# Fitting an antibody to a charged helix and its neighboring loop

How do you grip a protein surface whose side chains are mostly content in water? The site on our target, a bacterial dodecin domain-containing protein, includes a helix lined with acids, amides and bases, a short loop with some hydrophobic surface, and a stretch of strand. Any polar group that a binder buries here gives up water and needs something in return.

The target sequence is: MPVERVTRVKGSSPISFQDALEEGLNRANKTLRGITQMDVLTQKARVQQGQIKEYVVEVDITFILEE

The starting antibody Fv is: VH: QVQLQQPGAEVVKPGASVRLSCKASGYDFALVNMNWVKQRPGQGLEWIGNIYPKTGKTNHNEKFKSKATLTADTSSSTAYMQLSSLTSDDSAVYYCARSSVSSRLLVYWGQGTTLTVSS VL: DVQMTQSPASLSVSVGETVTITCRASENIKKNLAWYQQKQGKSPQLLVYAASQLVAGVPSRFSGSGSGTQYSLKINSLQSEDFGSYYCQHVFKYPLTFGSGTKLEIK

The predicted pose of the binder on its target:
């Protein structure tokens, strides 16, 4: 039976929260295998001088440990 | 942080070939398209093509298909563009630009390499 | 291939004026249009995507509009930092062609 682990990552984007989520998944795929789920913990927009400067998501990524 | 590093300048002779590089960091290089864009002095932007590094699949503007060869080395996270049979018309700034993960938008840009073709 | 016709090629304007730059696509690109700003000696920067959506950090005096084959970028109350070149680009299908550009200069 596979064992799953959870790790927390942040993704960011100048475009949208959806793109920030995809950026986070892309970065996680570089180091993790068997990703099955992402739990979105927070969505934050960084603001400077009344303008959104960055979209940030913090996620828990669930992945399968092989053997 | 996504970073794209390009050499600042290259000087080459007419008729030669040159290979321009774009070293990427801060993301999974293999899984996102890398684009190349030409800009001659005082002129506009021209999309040359892109490459998906994991598979090596390319798309080209037909204008550049015989001039530019796109490759990628996933082990070094470096994209390459080889320009062949150089002429003075090839003197330009060449940018690499990474697509967003979710679209074809050119979101992250290198600083550009200035290529001078001179005898 | 989709061709992009951008106008005007250049504009000489003063701070505080309103500017409109247009792009026409040779076929319906279904709002798959981006706008870039390039300041002298710098790399281009994405300003607008999906015809009307501002990239984070872009001032609200910029607005994009259009659909089908006709698109525009408007700069209200132009500021000194807005001078430079502007390019449209479609991202509808390959090749991802740019418009010819608009150089925005101080009058």
């Amino acid at each position: 039976m596979p064992v799953e682990r959870v790790t927390r990552v942040k993704g960011s984007s100048p475009i949208s929260f959806q793109d920030a989520l995809e950026e986070g998944l892309n970065r996680a795929n570089k180091t993790l295998r068997g990703i099955t789920q992402m739990d979105v913990l927070t969505q934050k927009a960084r603001v400077q001088q009344g303008q959104i400067k960055e979209y940030v998501v913090e996620v828990d990524i669930t992945f399968i440990l092989e053997e | 942080q996504v970073q794209l590093q390009q050499p600042g300048a290259e000087v080459v002779k007419p008729g030669a070939s040159v290979r321009l590089s774009c070293k990427a960091s801060g993301y999974d290089f293999a899984l996102v398209n890398m684009n190349w864009v030409k800009q001659r002095p005082g002129q506009g932007l021209e999309w040359i093509g892109n490459i998906y590094p994991k598979t090596g699949k390319t798309n080209h503007n037909e204008k550049f298909k015989s001039k530019a060869t796109l490759t990628a080395d996933t082990s070094s996270s470096t994209a390459y563009m080889q320009l062949s049979s150089l002429t003075s018309d090839d003197s330009a700034v060449y940018y690499c630009a990474r697509s967003s993960v979710s679209s074809r938008l050119l979101v992250y840009w290198g600083q550009g390499t200035t290529l001078t073709v001179s005898s | 291939d989709v061709q992009m016709t951008q106008s005007p090629a250049s504009l000489s304007v003063s701070v505080g004026e309103t500017v409109t730059i247009t792009c026409r696509a040779s076929e319906n690109i279904k709002k798959n249009l981006a706008w870039y700003q390039q300041k002298q000696g710098k790399s281009p920067q994405l300003l607008v995507y999906a015809a009307s959506q501002l990239v984070a950090g872009v001032p609200s005096r910029f607005s994009g509009s259009g659909s089908g084959t006709q698109y525009s970028l408007k700069i209200n109350s132009l500021q000194s930092e807005d001078f430079g070149s502007y390019y449209c680009q479609h991202v509808f299908k390959y090749p991802l062609t740019f418009g010819s550009g608009t150089k925005l200069e101080i009058k």

Residues are numbered sequentially along each chain, not by an antibody scheme. Antibody residues are called heavy or light, and the others belong to the target. Every structure and binding change you will meet is a model's prediction, and none is an experimental observation.

At the start, the heavy chain covers the helix. Heavy R98 forms a salt bridge with E23, heavy V101 lies against E22, E23 and N26, and CDR-H1 reaches N26, N29 and K30. The light chain meets the loop at P14 and I15 and the strand around I52. In each round, a script mutates the incumbent, our best design so far, and the variant is compared with it.

## The heavy loops along the helix

We begin with heavy R98->Y, which is expected to hurt badly. The arginine in CDR-H3 pairs with E23, whereas the tyrosine variant yields no reliable model of the complex. Tyrosine cannot balance a carboxylate's charge, so losing the salt bridge is a plausible part of the damage.

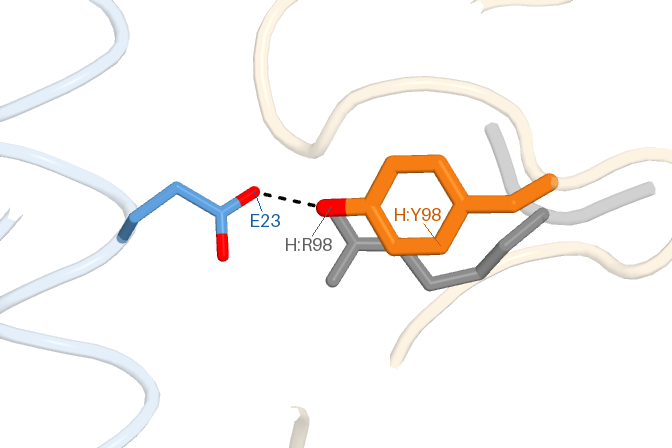
Heavy R98->Y beside target E23, with the old side chain in gray, the new one in orange and target residues in blue. Here and below, any dashes link polar atoms that lie close in one sampled model; only those that persist from model to model count as bonds in the text.

Round 2, heavy V101->E, gives a poorer predicted binder. The valine rests on E22, E23 and N26, and with glutamate the model cannot settle on a placement. Bringing an acid up to two others probably costs both repulsion and lost hydration.

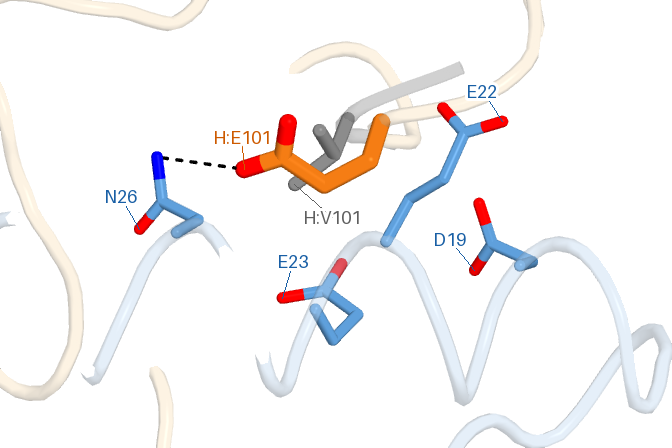
Heavy V101->E with target D19, E22, E23 and N26.

Next door, heavy S102->K is expected to help. The serine's hydrogen bond to D19 goes, and the lysine lies against E22 instead. No salt bridge appears, but a long, positive side chain may suit this acidic stretch through packing and general attraction. Heavy K102 joins the incumbent.

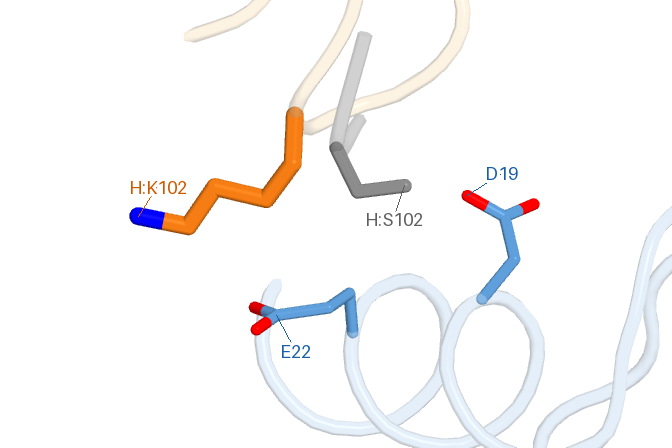
Heavy S102->K with target D19 and E22.

In round 4, heavy A30->I leaves predicted binding about where it is. Neither residue keeps up a contact with the target from this CDR-H1 position, so the added hydrophobic surface apparently has nothing to cover. The alanine stays.

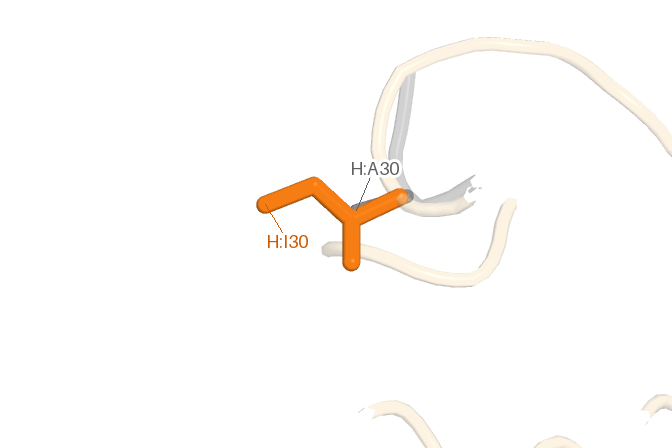
Heavy A30->I, with no target residue near enough to be drawn.

Round 5 combines heavy D28->H/R98->F/K102->N, and the result is a far poorer predicted binder. In the incumbent, these positions supply contacts with N26 and K30, the bridge to E23, and the packing on E22. The variant has no dependable bound structure. Round 1 makes the missing arginine a suspect, but we cannot divide the blame among simultaneous mutations.

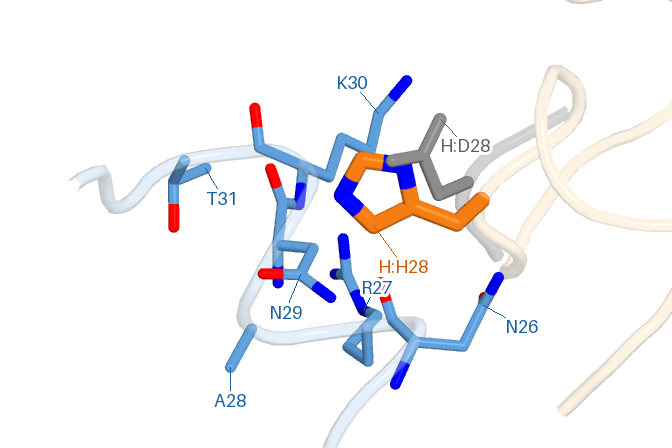
Heavy D28->H, with the variant laid onto the earlier design's pose, near target N26, R27, N29 and K30.

Round 6 tries heavy D28->Q alone, making a better predicted binder. Like aspartate, glutamine lies against N26 and K30 and keeps the backbone hydrogen bond to N26. Nearby, heavy L31 regains a contact with N29 seen in the starting design. A longer, neutral side chain may be easier to bury here and may let the loop settle differently. We carry heavy Q28 forward.

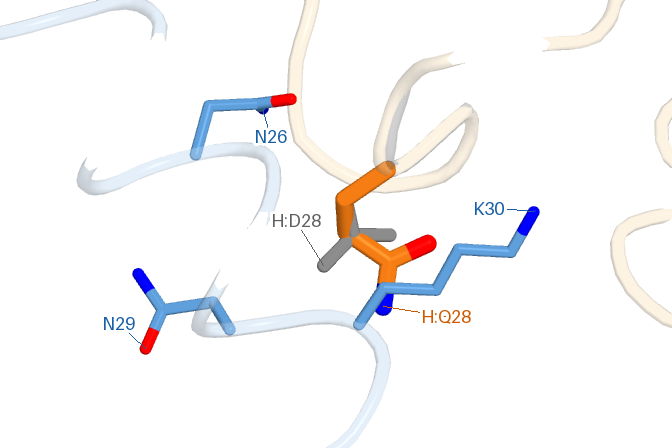
Heavy D28->Q with target N26, N29 and K30.

## Around the target's loop

Over on the other chain, light Y49->W is expected to help. This framework tyrosine packs against I15 and hydrogen-bonds to its backbone. Tryptophan gives up the bond and keeps the packing. My reading is that a broader ring covers the isoleucine well enough to outweigh that loss. Light W49 enters the incumbent.

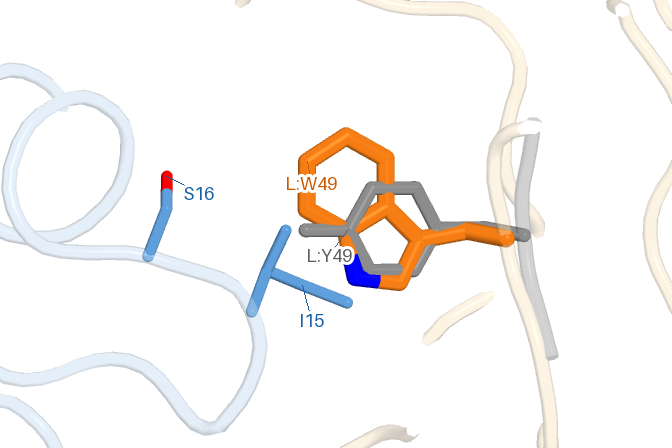
Light Y49->W with target I15 and S16.

Round 8, heavy L106->A, is expected to make little difference. Although its neighbor heavy V107 touches the target's loop, neither leucine nor alanine at this CDR-H3 position makes a lasting contact. Trimming it seems to remove nothing the interface uses, and the incumbent keeps its leucine.

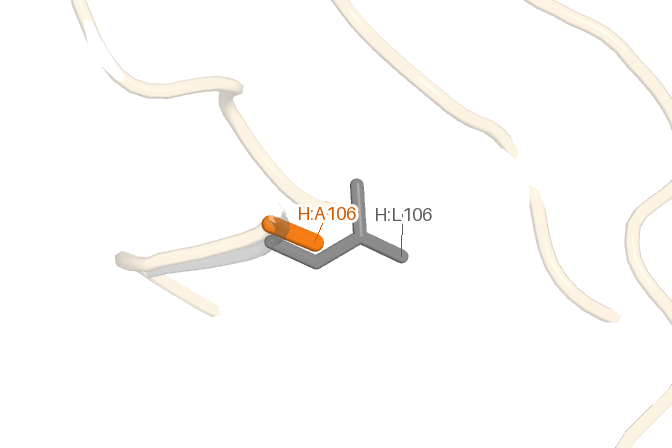
Heavy L106->A, with no target residue within drawing range.

## CDR-H1 and CDR-H3 at the helix face

With heavy Y27->T in round 9, we get a much poorer predicted binder. The tyrosine only grazes N26, R27 and K30, while threonine actually makes a hydrogen bond to N26. So the contacts do not account for the result. An aromatic ring at this position often supports the shape of CDR-H1, and that may be what threonine cannot replace.

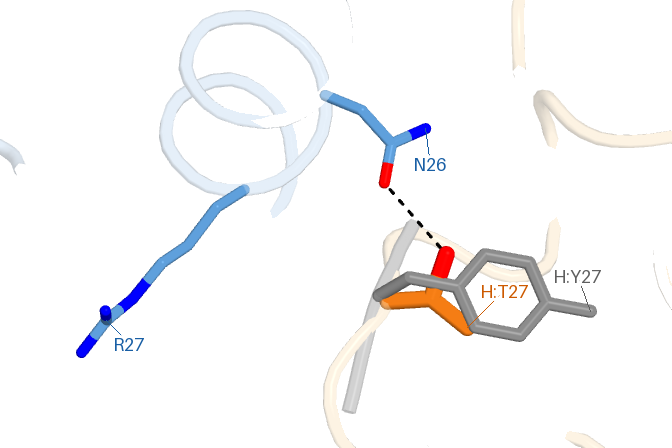
Heavy Y27->T with target N26 and R27.

Round 10 brings heavy V101->D, which is expected to hurt severely. Where valine packs against E22, E23 and N26, aspartate keeps only E22 and puts its own negative charge close to that glutamate's. Together with round 2, this suggests that a neutral side chain can sit on these acids where another acid is repelled.

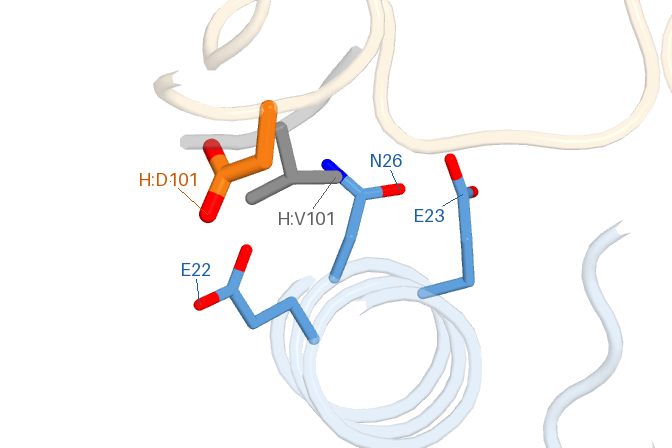
Heavy V101->D with target E22, E23 and N26.

Heavy G26->Q, in round 11, is neither a better nor a poorer predicted binder to any clear degree. Glycine brushes R27 and K30, and glutamine brushes only R27. The new amide finds no steady partner, so there is little to gain, and the mutation is dropped.

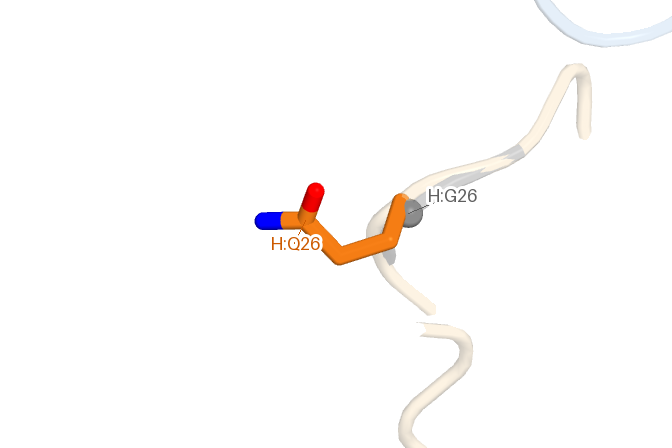
Heavy G26->Q, with no target residue close enough to appear.

In round 12, heavy Y108->Q is expected to hurt. This tyrosine at the end of CDR-H3 lightly touches P14 and E23, and glutamine holds on to neither. Those contacts look too faint to be the whole explanation. The ring may also brace the antibody where it spans the target's loop and helix.

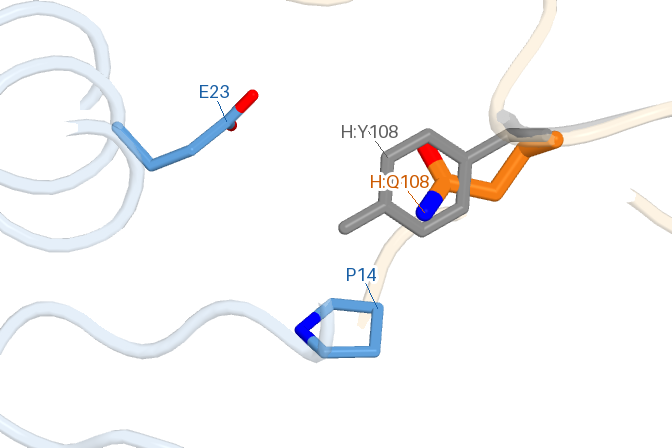
Heavy Y108->Q with target P14 and E23.

Round 13 is heavy R98->K, a far poorer predicted binder. The salt bridge to E23 survives, and heavy V101 even gains a backbone hydrogen bond to E23, so the contacts offer no explanation. Alongside round 1, the result suggests that the position needs more than a positive charge. Arginine's flat guanidinium group offers a reach and hydrogen-bonding geometry that neither lysine nor tyrosine reproduces.

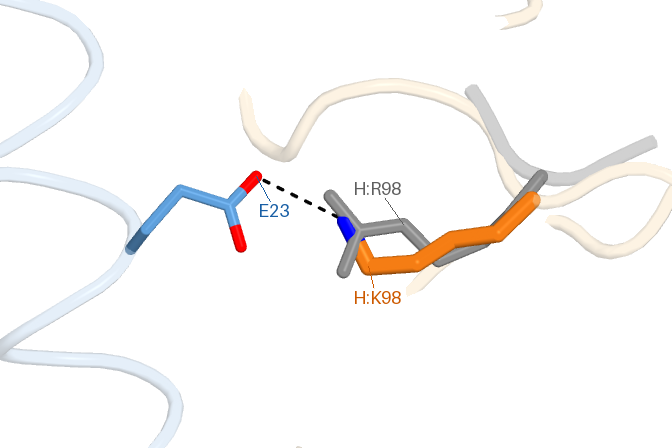
Heavy R98->K beside target E23.

For round 14 we have heavy Y27->L, and it is expected to hurt greatly. Leucine skims N26 and K30 much as tyrosine does, losing only the faint touch on R27. Such a small change in contacts says little, but hydrophobic bulk alone seems unable to stand in for the ring.

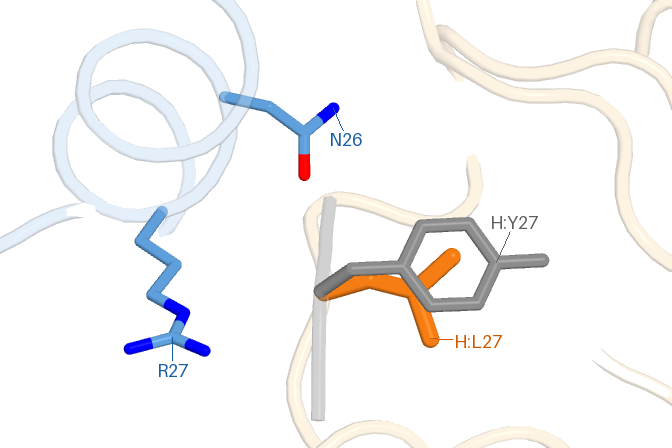
Heavy Y27->L with target N26 and R27.

Heavy Y27->D, in round 15, also makes a much poorer predicted binder. Aspartate loses the touch on N26 and stays at the fringe of R27 and K30, forming no salt bridge with either. Polar, aliphatic and acidic replacements all fall far short, which fits a structural role for the tyrosine. The incumbent keeps it.

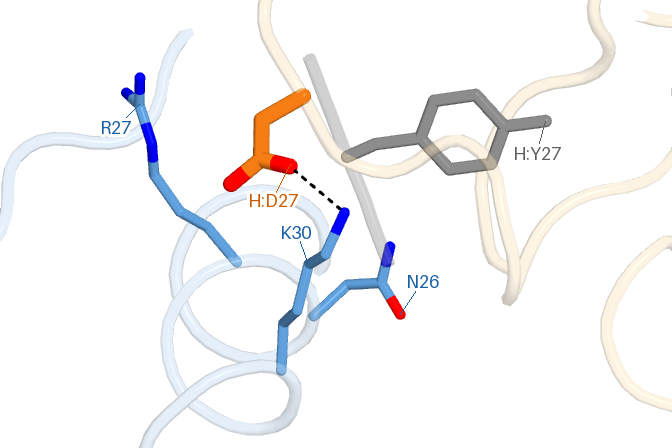
Heavy Y27->D with target N26, R27 and K30.

## The strand and the flanks of the site

In round 16, light A56->Y is expected to do serious harm. This CDR-L2 alanine nestles among P14, I52, K53 and Y55, and its backbone hydrogen-bonds to the backbone of P14. With tyrosine, no trustworthy complex emerges. The likely reason is space: a methyl group lets the backbones approach, while a ring would force them apart.

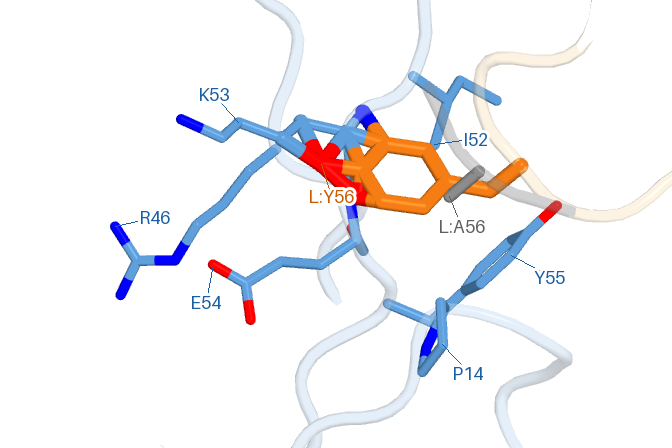
Light A56->Y with target P14, R46, I52, K53, E54 and Y55.

Round 17 combines heavy G26->P/N33->D/S100->A and produces a better predicted binder. Where glycine merely brushes R27 and K30, proline makes backbone hydrogen bonds to both. Heavy position 33 has no steady target contact before or after. Heavy A100 keeps the serine's light touch on D19 and adds one on I15. Proline may hold the backbone in a useful shape, but no variant isolates it, so the credit belongs to the set. All three mutations are carried forward.

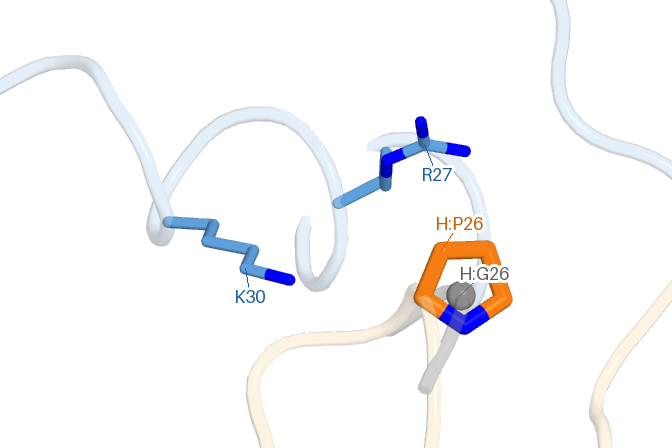
Heavy G26->P with target R27 and K30.

Light W49->E, in round 18, is expected to hurt. The incumbent's tryptophan lies across I15 and S16, while glutamate retains only I15. It offers less nonpolar surface and brings a charge up to a hydrophobic side chain. As in round 7, broad coverage seems to be what counts here, and the tryptophan stays.

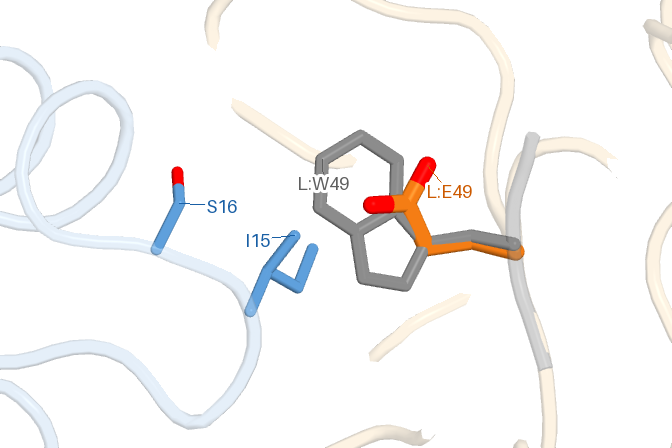
Light W49->E with target I15 and S16.

## The whole interface

The best design overall comes from round 17. It carries heavy G26->P/D28->Q/N33->D/S100->A/S102->K and light Y49->W. It is a far better predicted binder than the starting antibody, and its interface is modelled with confidence.

Its sequence is: VH: QVQLQQPGAEVVKPGASVRLSCKASPYQFALVDMNWVKQRPGQGLEWIGNIYPKTGKTNHNEKFKSKATLTADTSSSTAYMQLSSLTSDDSAVYYCARSAVKSRLLVYWGQGTTLTVSS VL: DVQMTQSPASLSVSVGETVTITCRASENIKKNLAWYQQKQGKSPQLLVWAASQLVAGVPSRFSGSGSGTQYSLKINSLQSEDFGSYYCQHVFKYPLTFGSGTKLEIK

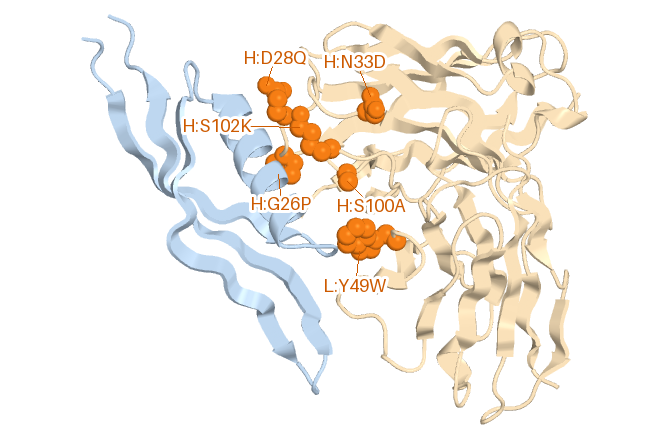
The whole final complex, with the target in pale blue, the binder in pale orange and side chains that differ from the start as orange spheres.

So what does this target want? At the acidic stretch of the helix, the predictions favor arginine at heavy 98 to pair with E23, neutral valine at heavy 101 against E22 and E23, and lysine at heavy 102 alongside E22. Further along, they favor tyrosine at heavy 27 and glutamine at heavy 28, around N26 and K30. Proline at heavy 26 adds backbone bonds to R27 and K30, though it is supported only together with heavy D33 and A100.

At the loop and strand, they favor a broad aromatic at light 49 over I15 and S16, and a small residue at light 56. Light A56 and G57 make backbone bonds to P14 and I52, while light V55 and heavy V107 pack on P14.

They argue against acids at heavy 101 or light 49, bulk at light 56, removing the ring at heavy 27 or 108, and replacing heavy R98, even with lysine. The mutations tried at heavy 30 and 106, away from the target, change little. Throughout, the predictions favor a side chain that fits its surroundings in shape and charge, and an extra hydrogen bond alone is no promise of tighter computed binding.